Side-chain edits in a minibinder against a Phytophthora NPP1-type protein

The surface covered by the binder consisted of a short helix rich in aromatic residues and the loops around it, which mixed hydrophobic and polar groups. It belonged to a necrosis inducing-like protein of the NPP1 type from Phytophthora. All structures and outcomes described here were computed, not measured.

Target sequence: MNFRVLLVKFKPQLHLKEGCHPYPAVQEDGSVSGGLKWAGKQGGDCKGSKLGSQVYARSTWFGDVWAIMYAWYFPKGREAVSMHPYARFFGHRHNWEYAIVWIDNPALDDPAILGVSMSAATSYSKRAPPMAKYLDGDSLKVEYYSNAVVASTALRLTKTKGEFQDLVTWDQLPDAARNALIDTDWDTTLFNTAGAKFPLKDGVFNETLAKAYPL

Starting binder, 91 residues: NLLDNLDPEDPDVQEQVKFTVKSIRKVAKNPDSIFNLMLEKTLKKFEKLLKKFGVSEKQLKKFMPPFKDFLVKQFKAAKKQFKEEEKEEKE

Predicted starting complex, target first:
Amino acid sequence: MNFRVLLVKFKPQLHLKEGCHPYPAVQEDGSVSGGLKWAGKQGGDCKGSKLGSQVYARSTWFGDVWAIMYAWYFPKGREAVSMHPYARFFGHRHNWEYAIVWIDNPALDDPAILGVSMSAATSYSKRAPPMAKYLDGDSLKVEYYSNAVVASTALRLTKTKGEFQDLVTWDQLPDAARNALIDTDWDTTLFNTAGAKFPLKDGVFNETLAKAYPL
Amino acid sequence: NLLDNLDPEDPDVQEQVKFTVKSIRKVAKNPDSIFNLMLEKTLKKFEKLLKKFGVSEKQLKKFMPPFKDFLVKQFKAAKKQFKEEEKEEKE
Repeated sequence: MNFRVLLVKFKPQLHLKEGCHPYPAVQEDGSVSGGLKWAGKQGGDCKGSKLGSQVYARSTWFGDVWAIMYAWYFPKGREAVSMHPYARFFGHRHNWEYAIVWIDNPALDDPAILGVSMSAATSYSKRAPPMAKYLDGDSLKVEYYSNAVVASTALRLTKTKGEFQDLVTWDQLPDAARNALIDTDWDTTLFNTAGAKFPLKDGVFNETLAKAYPL
Repeated sequence: NLLDNLDPEDPDVQEQVKFTVKSIRKVAKNPDSIFNLMLEKTLKKFEKLLKKFGVSEKQLKKFMPPFKDFLVKQFKAAKKQFKEEEKEEKE
């Protein structure tokens, strides 16, 4: 089985309700995004990169199921959900959000989605199985939005079609780029509740799968 | 805007942001009885921060009522959304 083909098959659509568009986090030579200061407009200066946009993916067996994590990088995030002038003060540089698609067996002719998980700051949104209205074929429809409960941006399921980003798999990253993602401190906030951790890093990846497991 | 005088990356400012976010989350998940307590604590803490940064009493009187209104709206939005998410988890 070619696992890249599987990761393309299950790649989610991302609908952007508020805030930044997703950006490249790293270049082939290991240069990393500096991010943006979060003051000002929530989506200011981050409505698309000339370098395109990517979704970063890593997959593994987790017990008897195959887990695929899809992670998006945004140059900044916001902790507040309003257009109020004071809301622009509550945010952080760098924002990582992710969705996890849990499938039964990658070796089957038609692997099935058993469940899905999505980032919500220090918590998770889980469904097992996701309802058909949240799928477009094999692609989960997820939405990037401001969540008032966690006072942060988050992902959730949506009926609204989104867009695909270019897939970059963990194994295909050049060593310089992978090492830069691992070595960079993406958590620049004074509170780790903002979801700033890089989720594909060894340790973090396995811990996140265990906590986000929906089955 | 009064907030233009504050560096969002200043550690004391970041601590206030942290406290405010935690207050919103606590109010969302707890009985209505803590709403006013968390509101007053958050307002008092932010007022102390602004005084530490040299904001005058005249400026505070202009700034704090709109900031209170902002917090009340955030608290109410968080409570409403938490109830909606509880309903959706049953599905």

The binder's N-terminal loop lay against target W38, Y86 and F89, with salt bridges to R88 and R93. Its first helix crossed target F90, F191 and A151, and its third ran from target Y86 to V149. Each variant was made from, and compared with, the best design so far, called the parent.

Introducing V17A, P66Y and E88S together gave no appreciable shift in predicted binding. In the first helix, alanine still reached target F90 and F191. In the third, tyrosine took over proline's contact with target Y86, and serine, like glutamate, only grazed target R127. The edited positions thus kept their partners, and the starting design remained the parent.

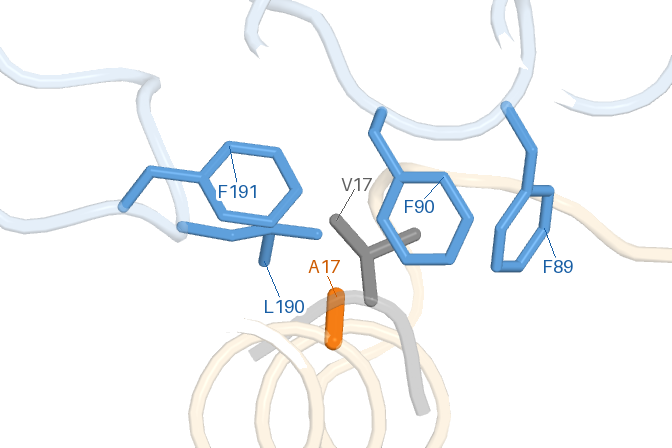
V17A, with the old side chain in gray, the new one in orange, and target F89, F90, L190 and F191 in blue. These views use one predicted model apiece and draw its polar contacts as dashes; the text follows the consensus of the predictions, so the two can differ.

For the binder in complex with the target, F70Y was predicted to be roughly affinity-neutral. The original third-helix phenylalanine sat among target H84, Y86, A87 and F90. The variant could not be placed reliably, so the role of the added hydroxyl remained unknown, and the edit was not kept.

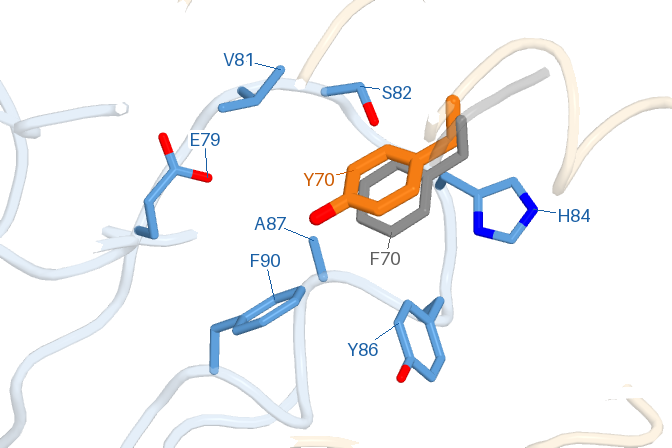
F70Y beside target S82, H84, Y86, A87 and F90.

D7I, P66L and Q81E left the binder gripping the target less tightly, according to the prediction. Binder D7, in the loop, had had no stable partner, P66 had touched target Y86, and Q81 had hydrogen-bonded to target N147 and the A148 backbone. Glutamate lacks glutamine's hydrogen-bond donor, which may have mattered, but three edits and an uncertain structure left the cause open. All were discarded.

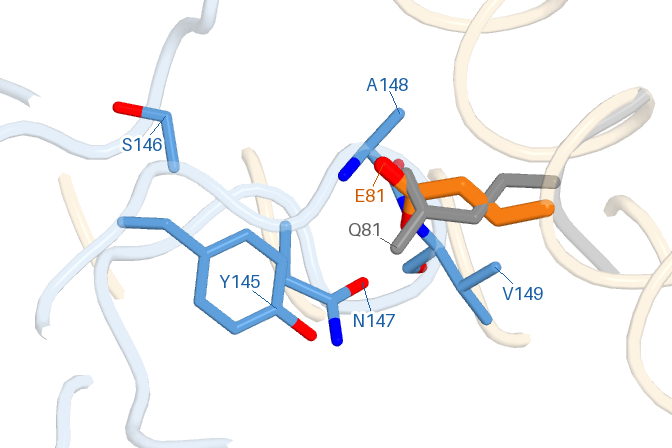
Q81E, with the variant overlaid on the parent's pose, near target N147, A148 and V149.

Introducing A28L produced essentially no change in modelled binding. The longer first-helix side chain rested on target V149, which alanine had hardly reached, but binder I24 and R25 lost their packing against target A151 and V150. Gains and losses may have cancelled, and the parent stood.

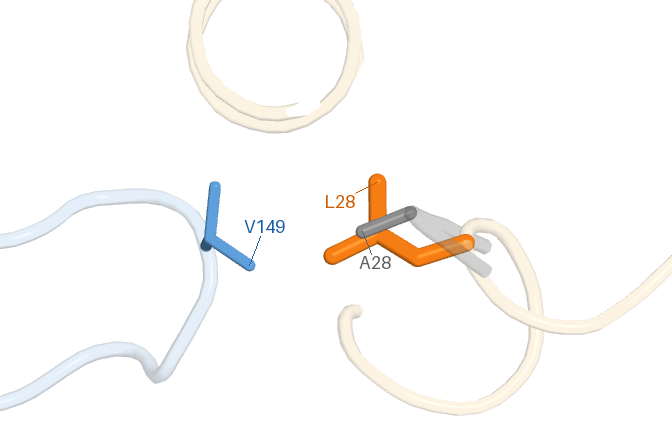
A28L beside target V149.

In the modelled complex, F70M was an approximately affinity-neutral change. Methionine retained only target Y86 of the ring's partners, and binder Q81 lost its hydrogen bond to target N147. The contacts did not explain why these losses were tolerated. The edit was set aside.

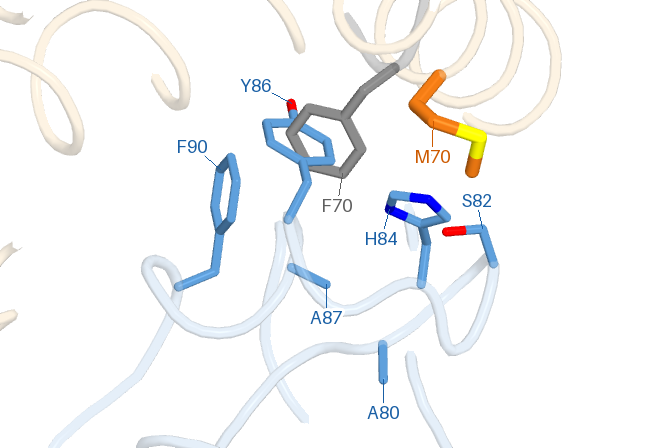
F70M among target H84, Y86, A87 and F90.

L6Y, V17L and F70W were predicted to leave the binder holding on about as tightly. The loop tyrosine gave up leucine's contact with target F89, while binder L17 met target F89 and F90 instead of F90 and F191. Tryptophan kept all of phenylalanine's partners, suggesting room for a larger ring. The parent was unchanged.

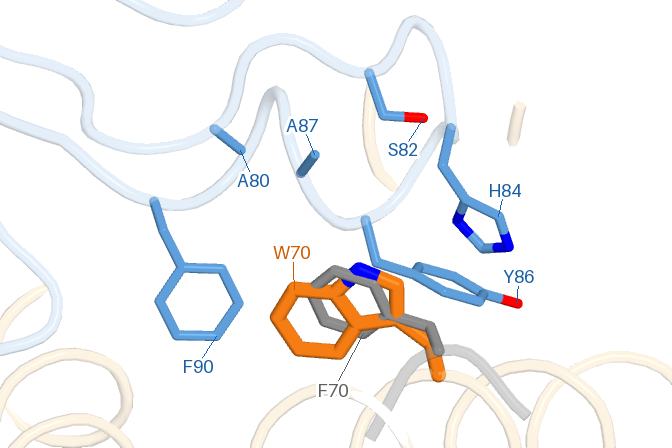
F70W among target H84, Y86, A87 and F90.

Introducing F63E brought an improvement in predicted binding. Phenylalanine in the third helix had leaned on target Y86, whereas glutamate hydrogen-bonded to it. Binder F46 now met that ring, binder L3 reached target P85, and binder P66 traded its Y86 contact for a backbone hydrogen bond to target H84. Tyrosine offers both a hydroxyl and an aromatic face, and this arrangement plausibly served both. The variant became the parent.

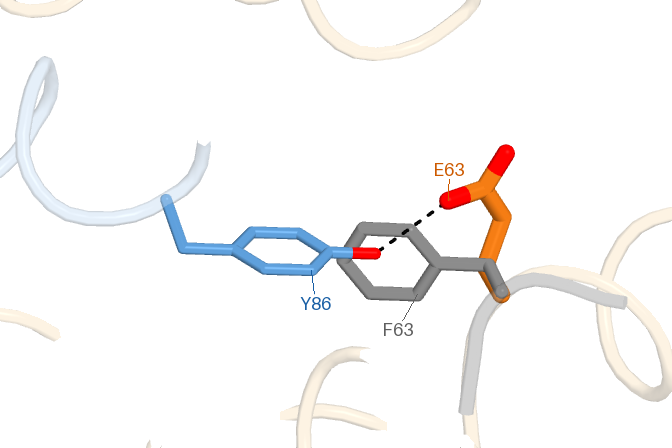
F63E beside target Y86.

For the bound design, E85I was computed to be affinity-reducing. The glutamate, late in the third helix, had only skirted target Y145, N147 and V149, and isoleucine brushed V149 alone. Such faint contacts explained little, although a polar residue may suit this rim better. Glutamate was retained.

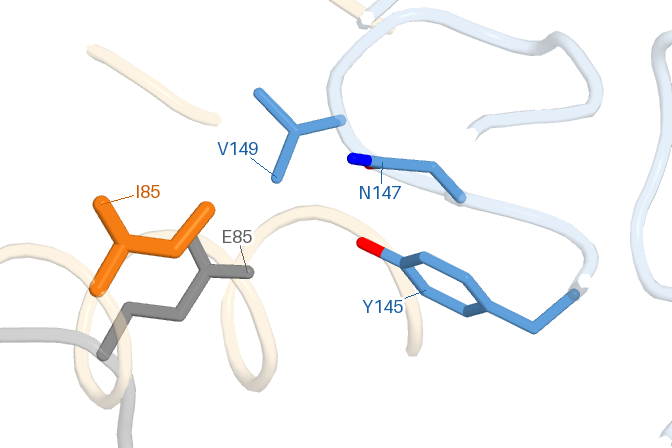
E85I near target Y145, N147 and V149.

Q81D was expected to leave the binder less tightly bound. Aspartate kept a hydrogen bond to the target A148 backbone but lost the one to N147, along with the packing across N147 to V149. The shorter, charged side chain apparently could not match the reach and bonding of glutamine, which stayed.

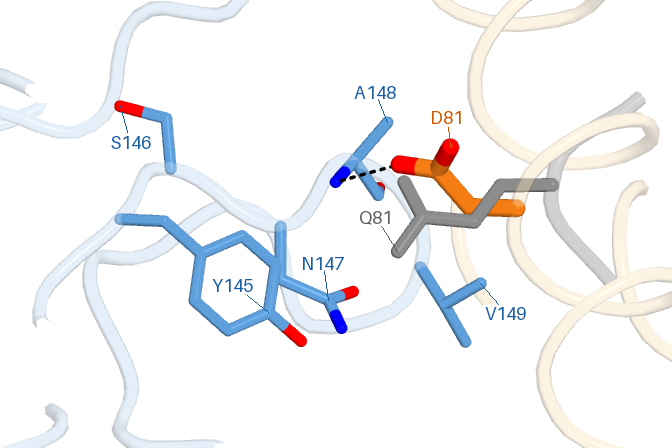
Q81D beside target N147, A148 and V149.

Introducing D69A led to a decline in computed binding. This third-helix aspartate had been just within reach of target H84, and alanine had no lasting contact. A weak polar attraction may have been lost, but the contacts did not establish a cause. The edit was dropped.

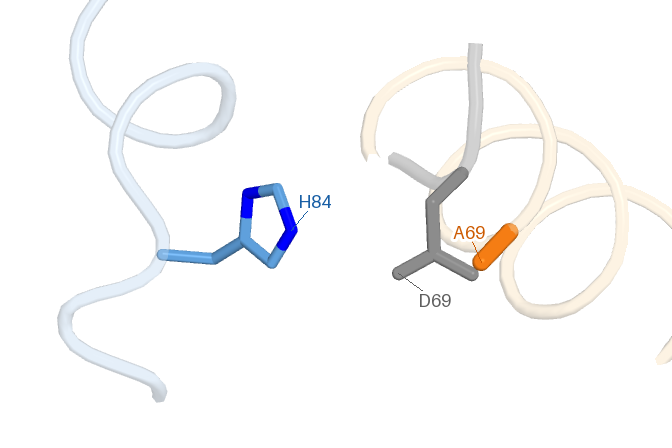
D69A near target H84.

In complex with the target, the R25L, F67P and Q74L variant showed a large reduction in predicted affinity. In the parent, R25 had hydrogen-bonded to the target V150 backbone, F67 had rested on target Y86, and Q74 had hydrogen-bonded to target S82. Leucine side chains cannot form such bonds, and proline tends to disrupt a helix. Any of these could have contributed, and no dependable structure emerged. The parent stood.

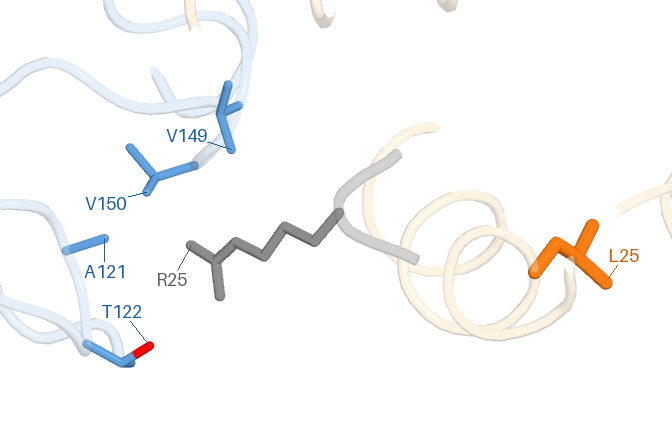
R25L, with the variant overlaid on the parent's pose, near target A121, T122, V149 and V150.

V17W, T20V and P66S left the binder attached far more tightly in the prediction. Where valine had touched target F90 and F191, tryptophan spanned Y86, F89 and F90. Binder V20 offered target F90 a wholly nonpolar side chain, and binder S66 added a hydrogen bond to target H84 beside the existing backbone one. Binder I24 and Q74 also reached target F90, although binder Q14 stopped packing against target L190. Fuller burial of the aromatic patch and the added bond were plausible causes, but no edit could be credited alone. All three passed into the new parent.

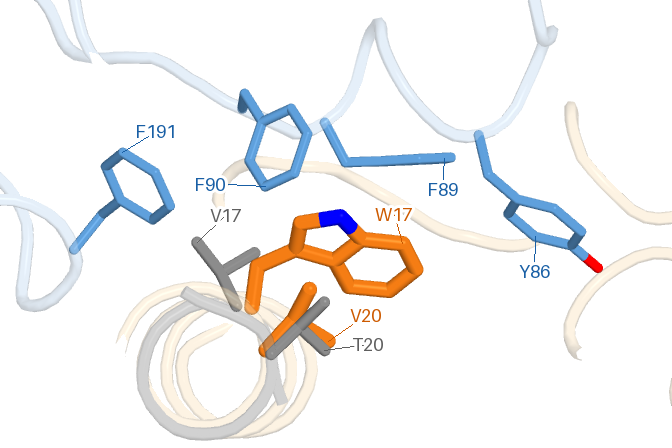
V17W and T20V with target Y86, F89, F90 and F191.

Introducing A78R caused a steep decline in predicted binding. The third-helix alanine had lain close to target A148 and V149, scarcely touching them. A long, charged side chain may not have fitted against this loop, though the variant's placement was too uncertain to show a clash. Alanine was kept.

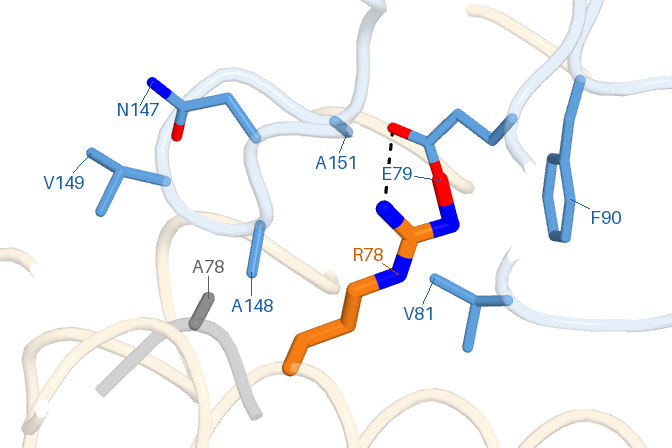
A78R near target E79, V81, N147, A148 and V149.

Within the complex, V21I was modelled as an affinity-reducing change. Valine in the first helix had bridged target F90 and A151, whereas isoleucine touched only A151. The extra carbon seemed to fit poorly despite being hydrophobic, and the edit was discarded.

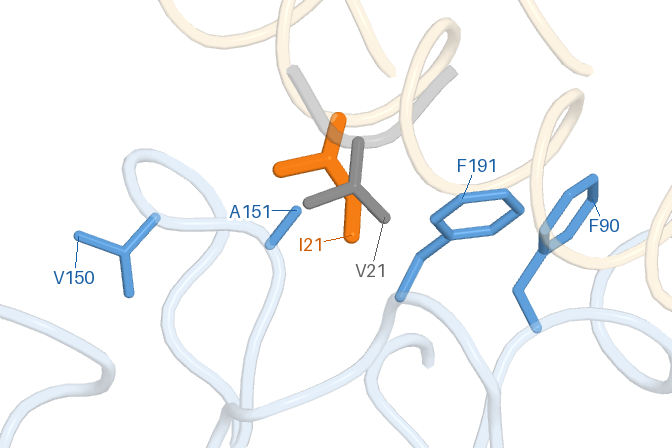
V21I among target F90, V150, A151 and F191.

Q14L, R25F and F70R were predicted to leave the binder holding the target far less tightly. Binder Q14 and R25 had hydrogen-bonded to the target backbone at L190 and V150, which their nonpolar replacements could not do. Arginine also brought a charge to a position facing the target's aromatic patch. The variant had no trustworthy bound structure, these possible costs could not be separated, and the parent remained.

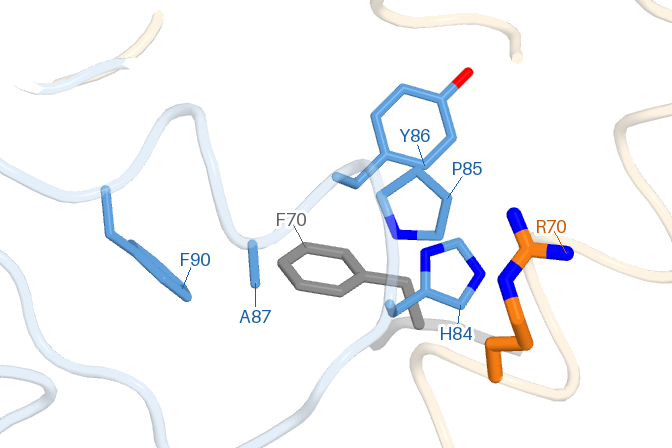
F70R, with the variant overlaid on the parent's pose, among target H84, P85, Y86, A87 and F90.

Introducing F67M gave a large drop in modelled binding. Methionine still touched target Y86, but binder W17 lost that contact, binder L3 lost target P85, and binder Q74 lost target F90. A regained salt bridge from binder D4 to target R88 did not compensate. The phenylalanine ring may have braced its neighbours in position, and it was retained.

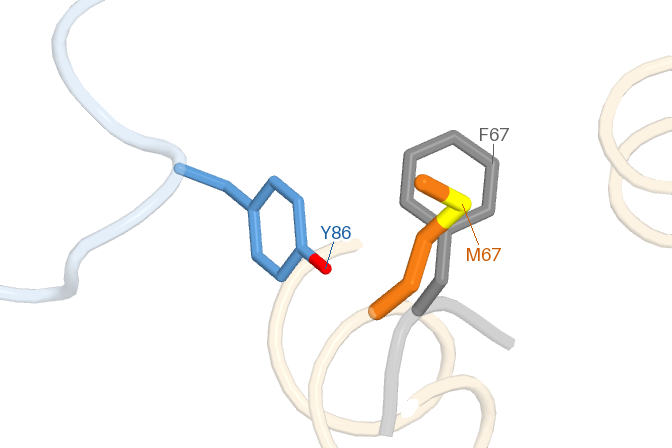
F67M beside target Y86.

For the binder on its target, K73L was predicted to be affinity-enhancing. The third-helix lysine had made no consistent contact, whereas leucine settled against target H84, presumably giving the histidine ring a nonpolar surface to lie on. Binder D4 also regained its salt bridge to target R88, and binder V13 its contact with target F89. The edit was kept.

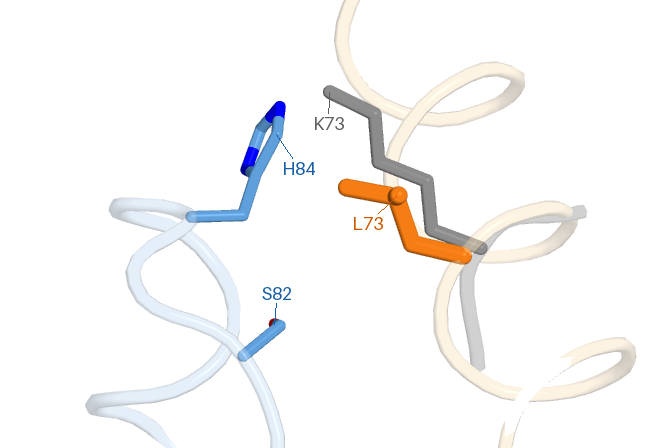
K73L beside target S82 and H84.

This last variant was the best overall. It carried V17W, T20V, F63E, P66S and K73L, had a confidently modelled interface, and was predicted to bind far better than the starting design.

Final binder: NLLDNLDPEDPDVQEQWKFVVKSIRKVAKNPDSIFNLMLEKTLKKFEKLLKKFGVSEKQLKKEMPSFKDFLVLQFKAAKKQFKEEEKEEKE

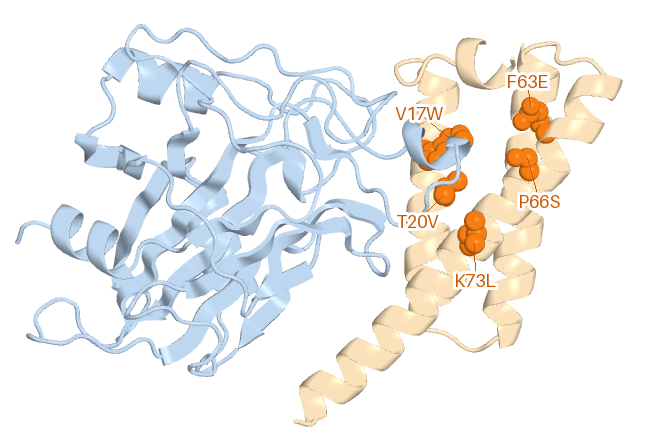
The final complex, with the target in pale blue, the binder in pale orange and side chains differing from the start as orange spheres.

Taken together, the predictions favored a close-fitting hydrophobic cover over target Y86, F89 and F90, supplied by aromatic residues at binder positions 17, 67 and 70 and compact valines at 20 and 21. Around it, they favored glutamate at binder 63 to bond with target Y86, and serine at 66 and leucine at 73 to engage target H84, although the edits at 17, 20 and 66 were supported only as a group. Binder Q81 held the target loop at N147, while binder Q14, R25 and Q74 supplied hydrogen bonds that were never tested singly.

Binder position 70 tolerated tyrosine, methionine and, alongside other edits, tryptophan. The predictions disfavored methionine at 67, isoleucine at 21, arginine at 78, an acid at 81, and nonpolar replacements for the binder's rim residues D69 and E85. They also went strongly against combinations that stripped hydrogen-bonding side chains while placing proline at 67 or a charge at 70.